# Refining a nanobody against a bacterial nuclease

The starting design is a nanobody (VHH) that lies against a bacterial nuclease, using its framework alongside the CDR2 and CDR3 loops. None of these binders has been made or assayed; all structures and binding effects are computed.

Target sequence: MDGDTFWLNGVKIRIADIDTPEISEPRCDYEYQLGMRATYRLVELLNDGPFELTTIGSRDEDQYGRKLRVVTRGGRSLGDQLVSEGLARTWTGRREPWC

Starting nanobody: QVQLVESGGGLVQAGGSLRLSCAASGRTSSTYEMAWFRRAPGKEREFVAAIKWSDDSTYYTDSVKGRFTISRDHAKNTVSLQMNSLRPEDTAVYYCAAYDPRARDPSGKFSWGQGTRVTVSA

Structure prediction before any mutation:
């Protein structure tokens, strides 16, 4: 788990509109520390109240079996909130390096 | 459920040192990764340092690298933060955190202590 994945009712969710730094195998201290901040913030946002999951395009799952969803509250993306705080990047179709 | 109690905070002049300690107690079914976060007045809580459970690898935010050292005593179930060459910008409430990488429920991902205040005077 990191800043762009979480579990809901036994299902692993990938937040499809963003990318966050890796915690488990970081390439540098910057990637680890930013990833921890992003994970902490995602936990806060998810715990603040109810949220909705919507699909993006026609894809339901990625190649790893994670459900691809945009997480919203009141019509606003929680992923975009992380991006606005400098803790994530808008997903571009590929992983970009953090260091 | 893990309980965390920080100690070692206080008032120190710039250039000085403090050693923070975090005692973990209570029931746990897994080994937690331990970290320090801090909150400066009027700011959000920010990551300071962490020590990984598996191999004791350490990670630091850039502003403390070379000045702070995190360490862990498995026998005493404590984690420490040695803070050297302190600056006024290090003034904050410092929080010990236990991070469970295996927790599935977001509400169980982090456990927090009450915090210990560090004030660095010019």
């Amino acid at each position: 788990m990191d800043g762009d994945t979480f579990w809901l009712n036994g299902v692993k969710i990938r937040i499809a509109d963003i990318d966050t730094p890796e915690i488990s195998e970081p390439r540098c201290d910057y990637e680890y520390q930013l990833g921890m901040r992003a994970t902490y913030r995602l936990v806060e946002l998810l715990n603040d109240g109810p949220f909705e999951l919507t699909t993006i395009g026609s894809r339901d799952e990625d190649q790893y079996g994670r459900k691809l969803r945009v997480v919203t509250r009141g019509g606003r993306s929680l992923g975009d909130q992380l991006v606005s705080e400098g803790l994530a990047r808008t997903w571009t179709g590929r992983r970009e390096p953090w260091c | 459920q893990v309980q965390l109690v920080e100690s070692g905070g206080g008032l120190v002049q710039a250039g000085g040192s403090l050693r923070l300690s975090c005692a973990a107690s209570g029931r746990t079914s897994s080994t937690y990764e331990m970290a320090w976060f801090r909150r400066a007045p009027g700011k959000e809580r920010e990551f300071v340092a962490a020590i990984k459970w598996s191999d004791d690898s350490t990670y630091y935010t850039d502003s403390v690298k070379g000045r702070f050292t995190i360490s862990r005593d498995h026998a005493k179930n404590t984690v420490s933060l040695q803070m050297n060459s302190l600056r006024p910008e290090d003034t904050a409430v410092y929080y010990c955190a236990a991070y469970d990488p295996r927790a599935r429920d977001p509400s169980g991902k982090f456990s927090w202590g009450q915090g210990t205040r560090v004030t660095v005077s010019a």

Numbering runs sequentially along each chain, without an antibody scheme. The binder's Phe37, Arg45 and Trp112 gather around target Tyr40, while its Phe47, Tyr99 and Phe110 cover the helix around target Met36. In CDR2, Ala50 and Tyr59 meet target Tyr32, and Lys52 hydrogen-bonds to the backbone of target Ser24. Binder Lys65 forms a salt bridge with target Asp29.

Each candidate is compared with the template, the best design so far.

## K52Y

Tyrosine at this CDR2 position is predicted to weaken binding greatly. Lys52 bonds to the backbone of target Ser24, an interaction a rigid ring probably cannot reproduce. The candidate cannot be placed reliably, so its contacts are unknown.

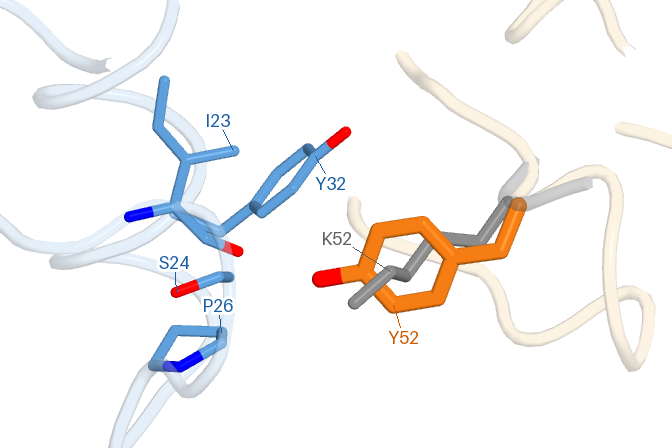
K52Y overlaid on the template's pose near target Ile23, Ser24, Pro26 and Tyr32, with the old side chain gray, the new orange and the target blue. Only one of the repeated predictions is pictured each time, with dashes for its possible hydrogen bonds; a bond that most other predictions lack is treated as absent in the text.

## F110L

This CDR3 replacement weakens predicted binding. Phe110 rests against target Met36, Thr39, Tyr40 and Val43. Leucine may be too small to span that largely nonpolar patch, though the candidate's position is uncertain.

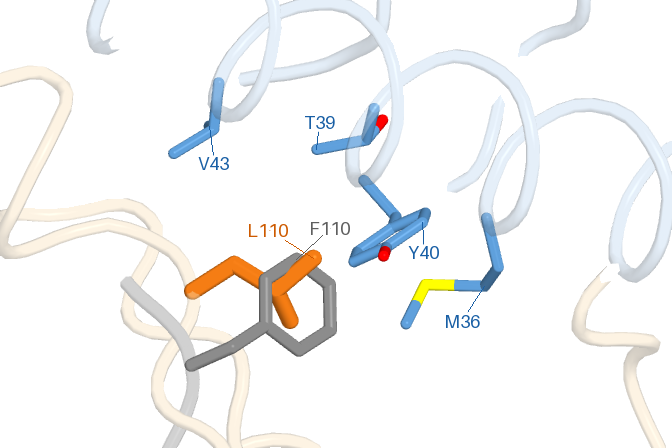
F110L beside target Met36, Thr39, Tyr40 and Val43.

## R104Q

Predicted binding is essentially unchanged. Glutamine touches target Trp7 as arginine does, suggesting that this CDR3 contact needs no positive charge. The template stays.

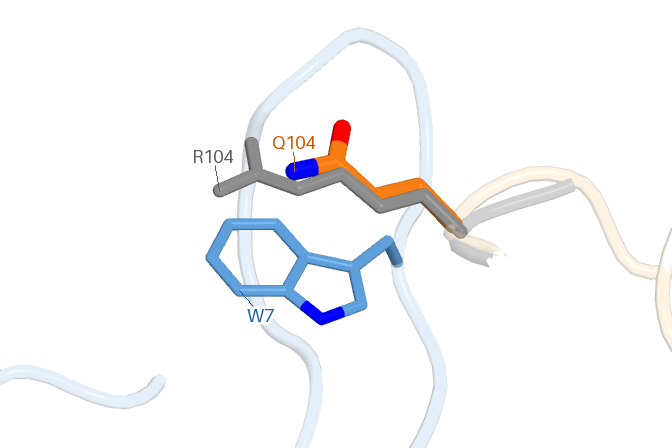
R104Q beside target Trp7.

## K109M

Methionine here in CDR3 is predicted to strengthen binding, and the candidate becomes the template. Both side chains contact target Met1 and Val43, but methionine plausibly suits these hydrophobic neighbours better because it carries no charge. Elsewhere, binder Tyr99 gains target Thr39, while binder Phe47 and Arg104 lose their packing against target Arg37 and Trp7, respectively.

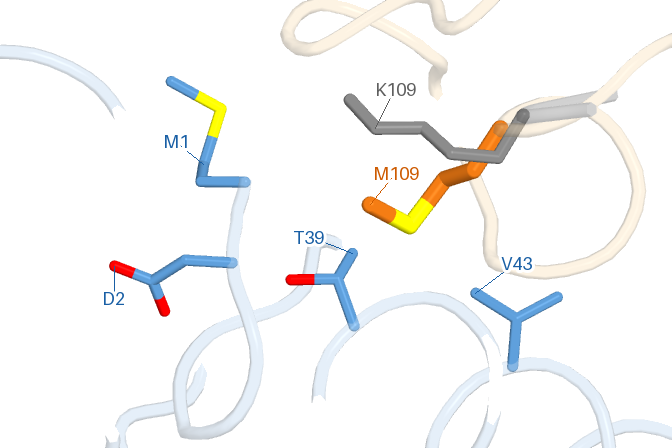
K109M among target Met1, Asp2, Thr39 and Val43.

## E33A

Shortening this CDR1 side chain leaves modelled binding about level. Neither glutamate nor alanine touches the target consistently, and a new contact between binder Pro106 and target Phe6 brings no clear benefit. Glu33 is retained.

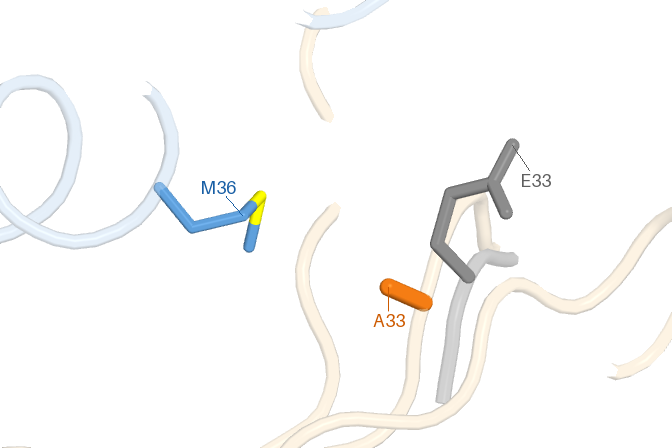
E33A near target Met36.

## A50V

Valine is predicted to weaken binding. It meets target Tyr32 just as alanine does, so the contacts alone offer no explanation. Its branched side chain may crowd this part of CDR2.

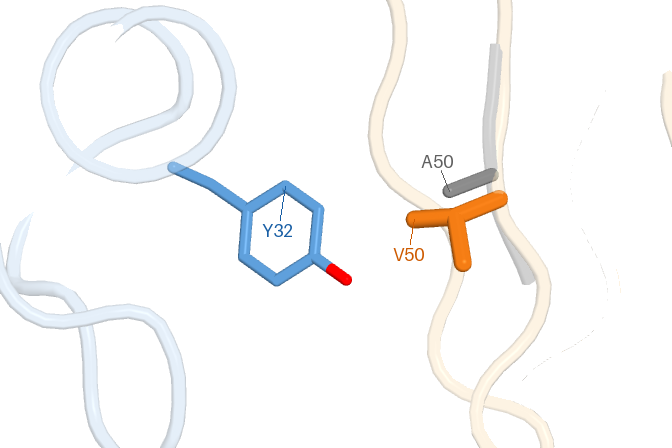
A50V beside target Tyr32.

## S30G

The prediction hardly moves, and the template stands. This CDR1 position has no lasting contact with the target as either serine or glycine.

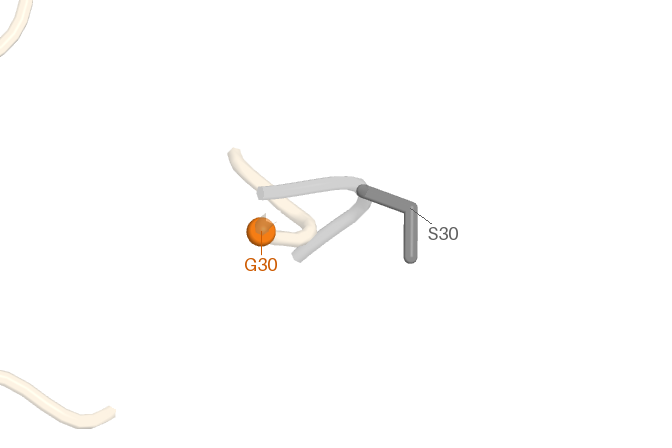
S30G, with no target residue close enough to draw.

## Y59N

Computed binding weakens with this CDR2 replacement. Tyr59 lies against target Pro26, Asp29 and Tyr32. Asparagine loses Pro26 but hydrogen-bonds to target Asp29 and Gln33, and the backbone of binder Tyr60 also bonds to Gln33. These polar gains apparently cannot replace the ring's broad packing.

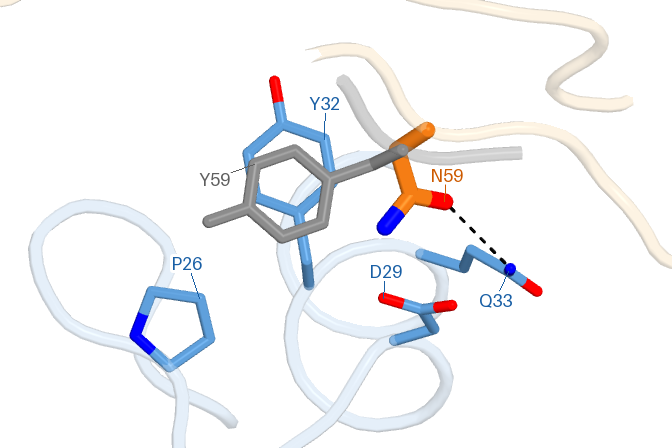
Y59N among target Pro26, Asp29, Tyr32 and Gln33.

## K52S+Y99E+R104Y

Together, these replacements are predicted to weaken binding severely. In the template, Lys52 bonds to the target backbone at Ile23 and Ser24. Binder Tyr99 bonds to the backbone of target Met1 and contacts Ile23, Met36 and Thr39, while binder Arg104 only grazes the target. The candidate has no dependable placement. Lost hydrogen bonds and a charge beside hydrophobic residues could both contribute, but their effects cannot be separated.

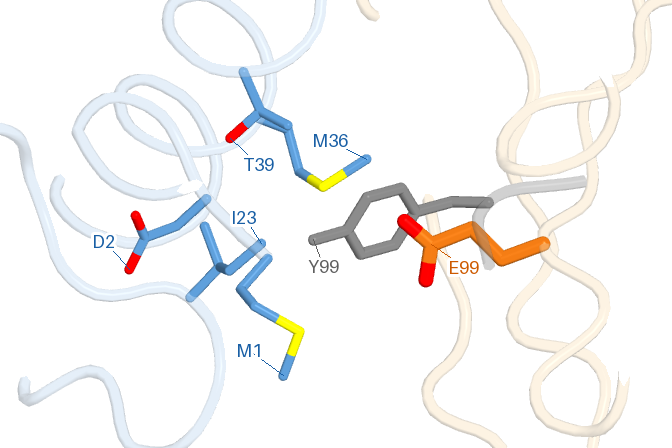
Y99E overlaid on the template's pose near target Met1, Asp2, Ile23, Met36 and Thr39.

## A50L+T58R+Y59I

Predicted binding falls sharply with this CDR2 combination. The template's Ala50 and Tyr59 both meet target Tyr32, while its Thr58 brushes target Asp29. No trustworthy arrangement emerges for the candidate. Crowding at position 50 and loss of the ring at 59 would fit the earlier single replacements, though arginine may also contribute.

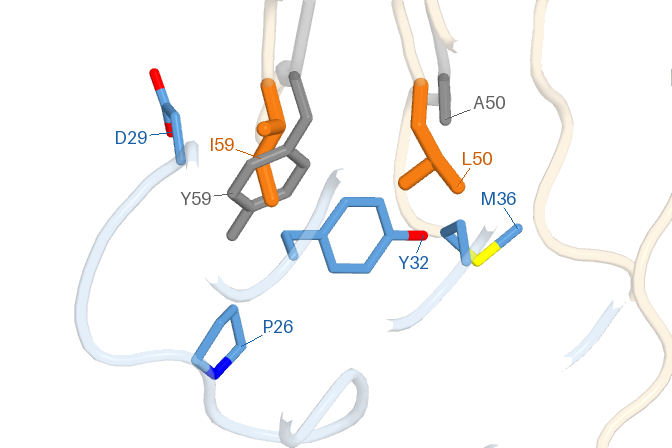
Y59I and A50L near target Pro26, Asp29, Tyr32 and Met36.

## D105Y

This CDR3 replacement makes little difference to expected binding. Aspartate skims target Trp7, whereas tyrosine contacts target Leu8 and Asn9 and hydrogen-bonds to the latter. Extra contacts do not guarantee a gain, and the candidate is set aside.

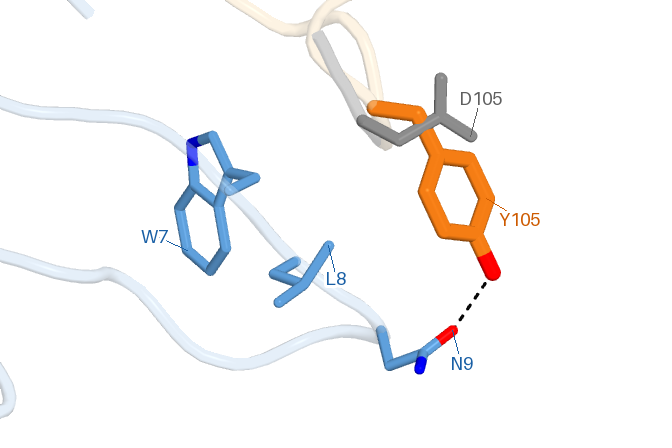
D105Y beside target Trp7, Leu8 and Asn9.

## S30G+S54R+D105N

The combination is predicted to strengthen binding and becomes the template. Positions 30 in CDR1 and 54 in CDR2 lack stable target contacts before and after, and position 105 still only skims target Trp7. The contacts do not explain the gain, and no single replacement can be credited.

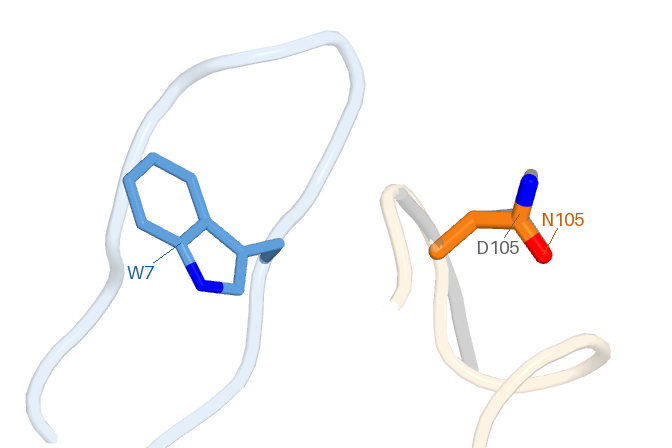
D105N near target Trp7.

## Y32D

Replacing the binder's own Tyr32, in CDR1, strengthens predicted binding, so this candidate is carried forward. Neither side chain contacts the target steadily. However, binder Glu33 now rests against target Tyr32, and binder Tyr99 loses its bond to the backbone of target Met1. The benefit may be indirect, through a shift in the loops.

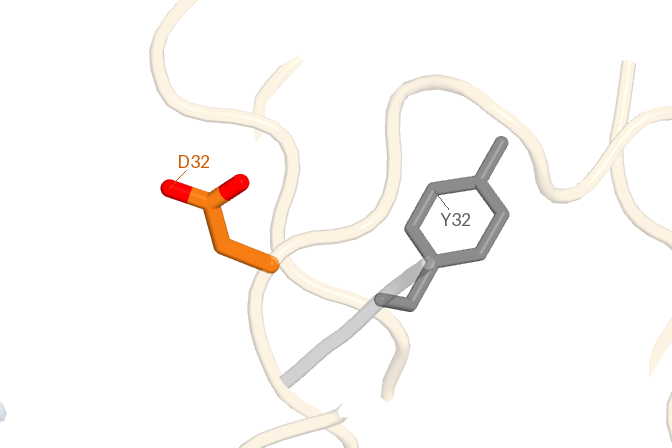
Binder Y32D, with no target residue close enough to draw.

## K52T

Threonine is predicted to weaken binding markedly. Lys52 bonds to the backbone of target Ile23 and Ser24 and leans on target Tyr32. Threonine holds none of these contacts, and binder Thr61 and Asp62 also lose their bonds to target Gln33. Lysine's flexible reach and hydrogen-donating tip seem well matched to this target loop.

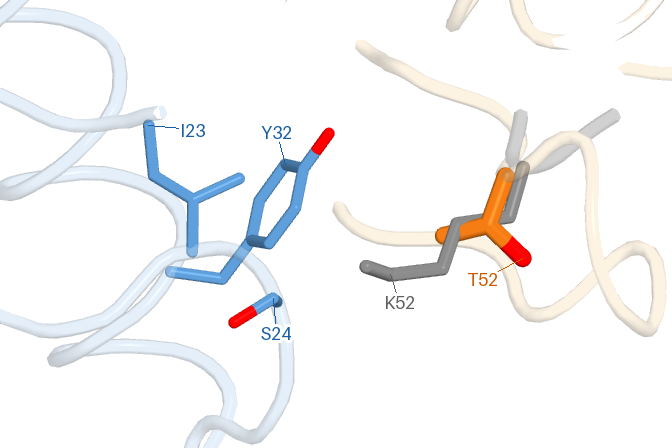
K52T near target Ile23, Ser24 and Tyr32.

## Y59T+N105Q+S107T

Modelled binding is much weaker. Thr59 keeps target Tyr32 and gains Gln33, but gives up Pro26 and Asp29. The template's Asn105 now packs against and hydrogen-bonds to target Asn9; glutamine keeps a bond but loses the packing and the bond to its backbone. Binder position 107 grazes target Asn47 either way. Binder Phe37, Phe47 and Thr61 also lose contacts. The missing ring at 59 is a plausible contributor, though this candidate does not isolate it.

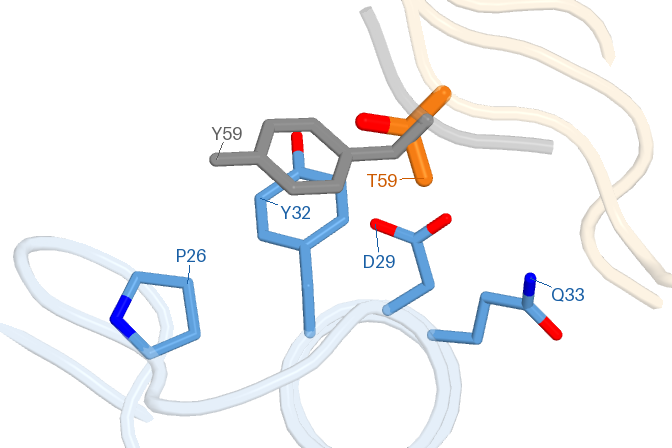
Y59T among target Pro26, Asp29, Tyr32 and Gln33.

## E33Y

A large loss of binding is predicted. Tyrosine keeps glutamate's contact with target Tyr32, touches target Ile23 and bonds to its backbone, but binder Tyr99 loses target Met36. Since alanine is tolerated here in an earlier template, bulk that disturbs neighbouring packing seems a likelier cause than lost charge.

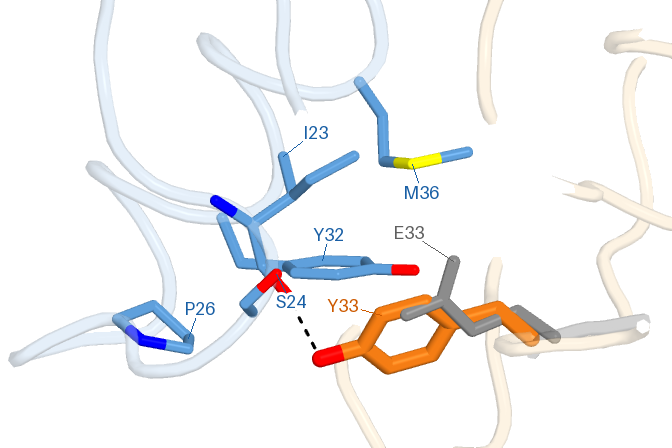
E33Y among target Ile23, Ser24, Pro26, Tyr32 and Met36.

## The resulting design

The best design carries S30G+Y32D+S54R+D105N+K109M. It is predicted to bind far better than the start, and its interface is modelled with confidence.

Final nanobody: QVQLVESGGGLVQAGGSLRLSCAASGRTSGTDEMAWFRRAPGKEREFVAAIKWRDDSTYYTDSVKGRFTISRDHAKNTVSLQMNSLRPEDTAVYYCAAYDPRARNPSGMFSWGQGTRVTVSA

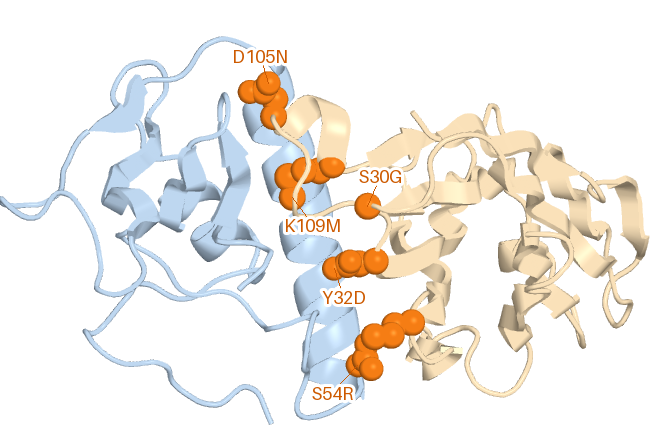
The final complex, with the target pale blue, the binder pale orange and the replaced side chains as orange spheres.

## What this target wants

The predictions favor aromatic and hydrophobic cover for the target helix from Tyr32 to Val43. The binder supplies it through Phe37, Phe47, Tyr99, Phe110 and Trp112, with methionine preferred over lysine at 109. In CDR2, they favor a small alanine at 50, a long lysine at 52 reaching the target backbone, and a tyrosine ring at 59.

Polar contacts border this core: binder Thr61 and Asp62 meet target Gln33, binder Lys65 meets target Asp29, and binder Arg104 and Asn105 meet target Asn9. Positions without direct contact can matter too, as the preference for aspartate at binder position 32 shows.

The predictions argue against replacing binder Lys52, adding bulk at 33 or 50, or giving up the rings at 59 and 110, even where the replacement offers new hydrogen bonds.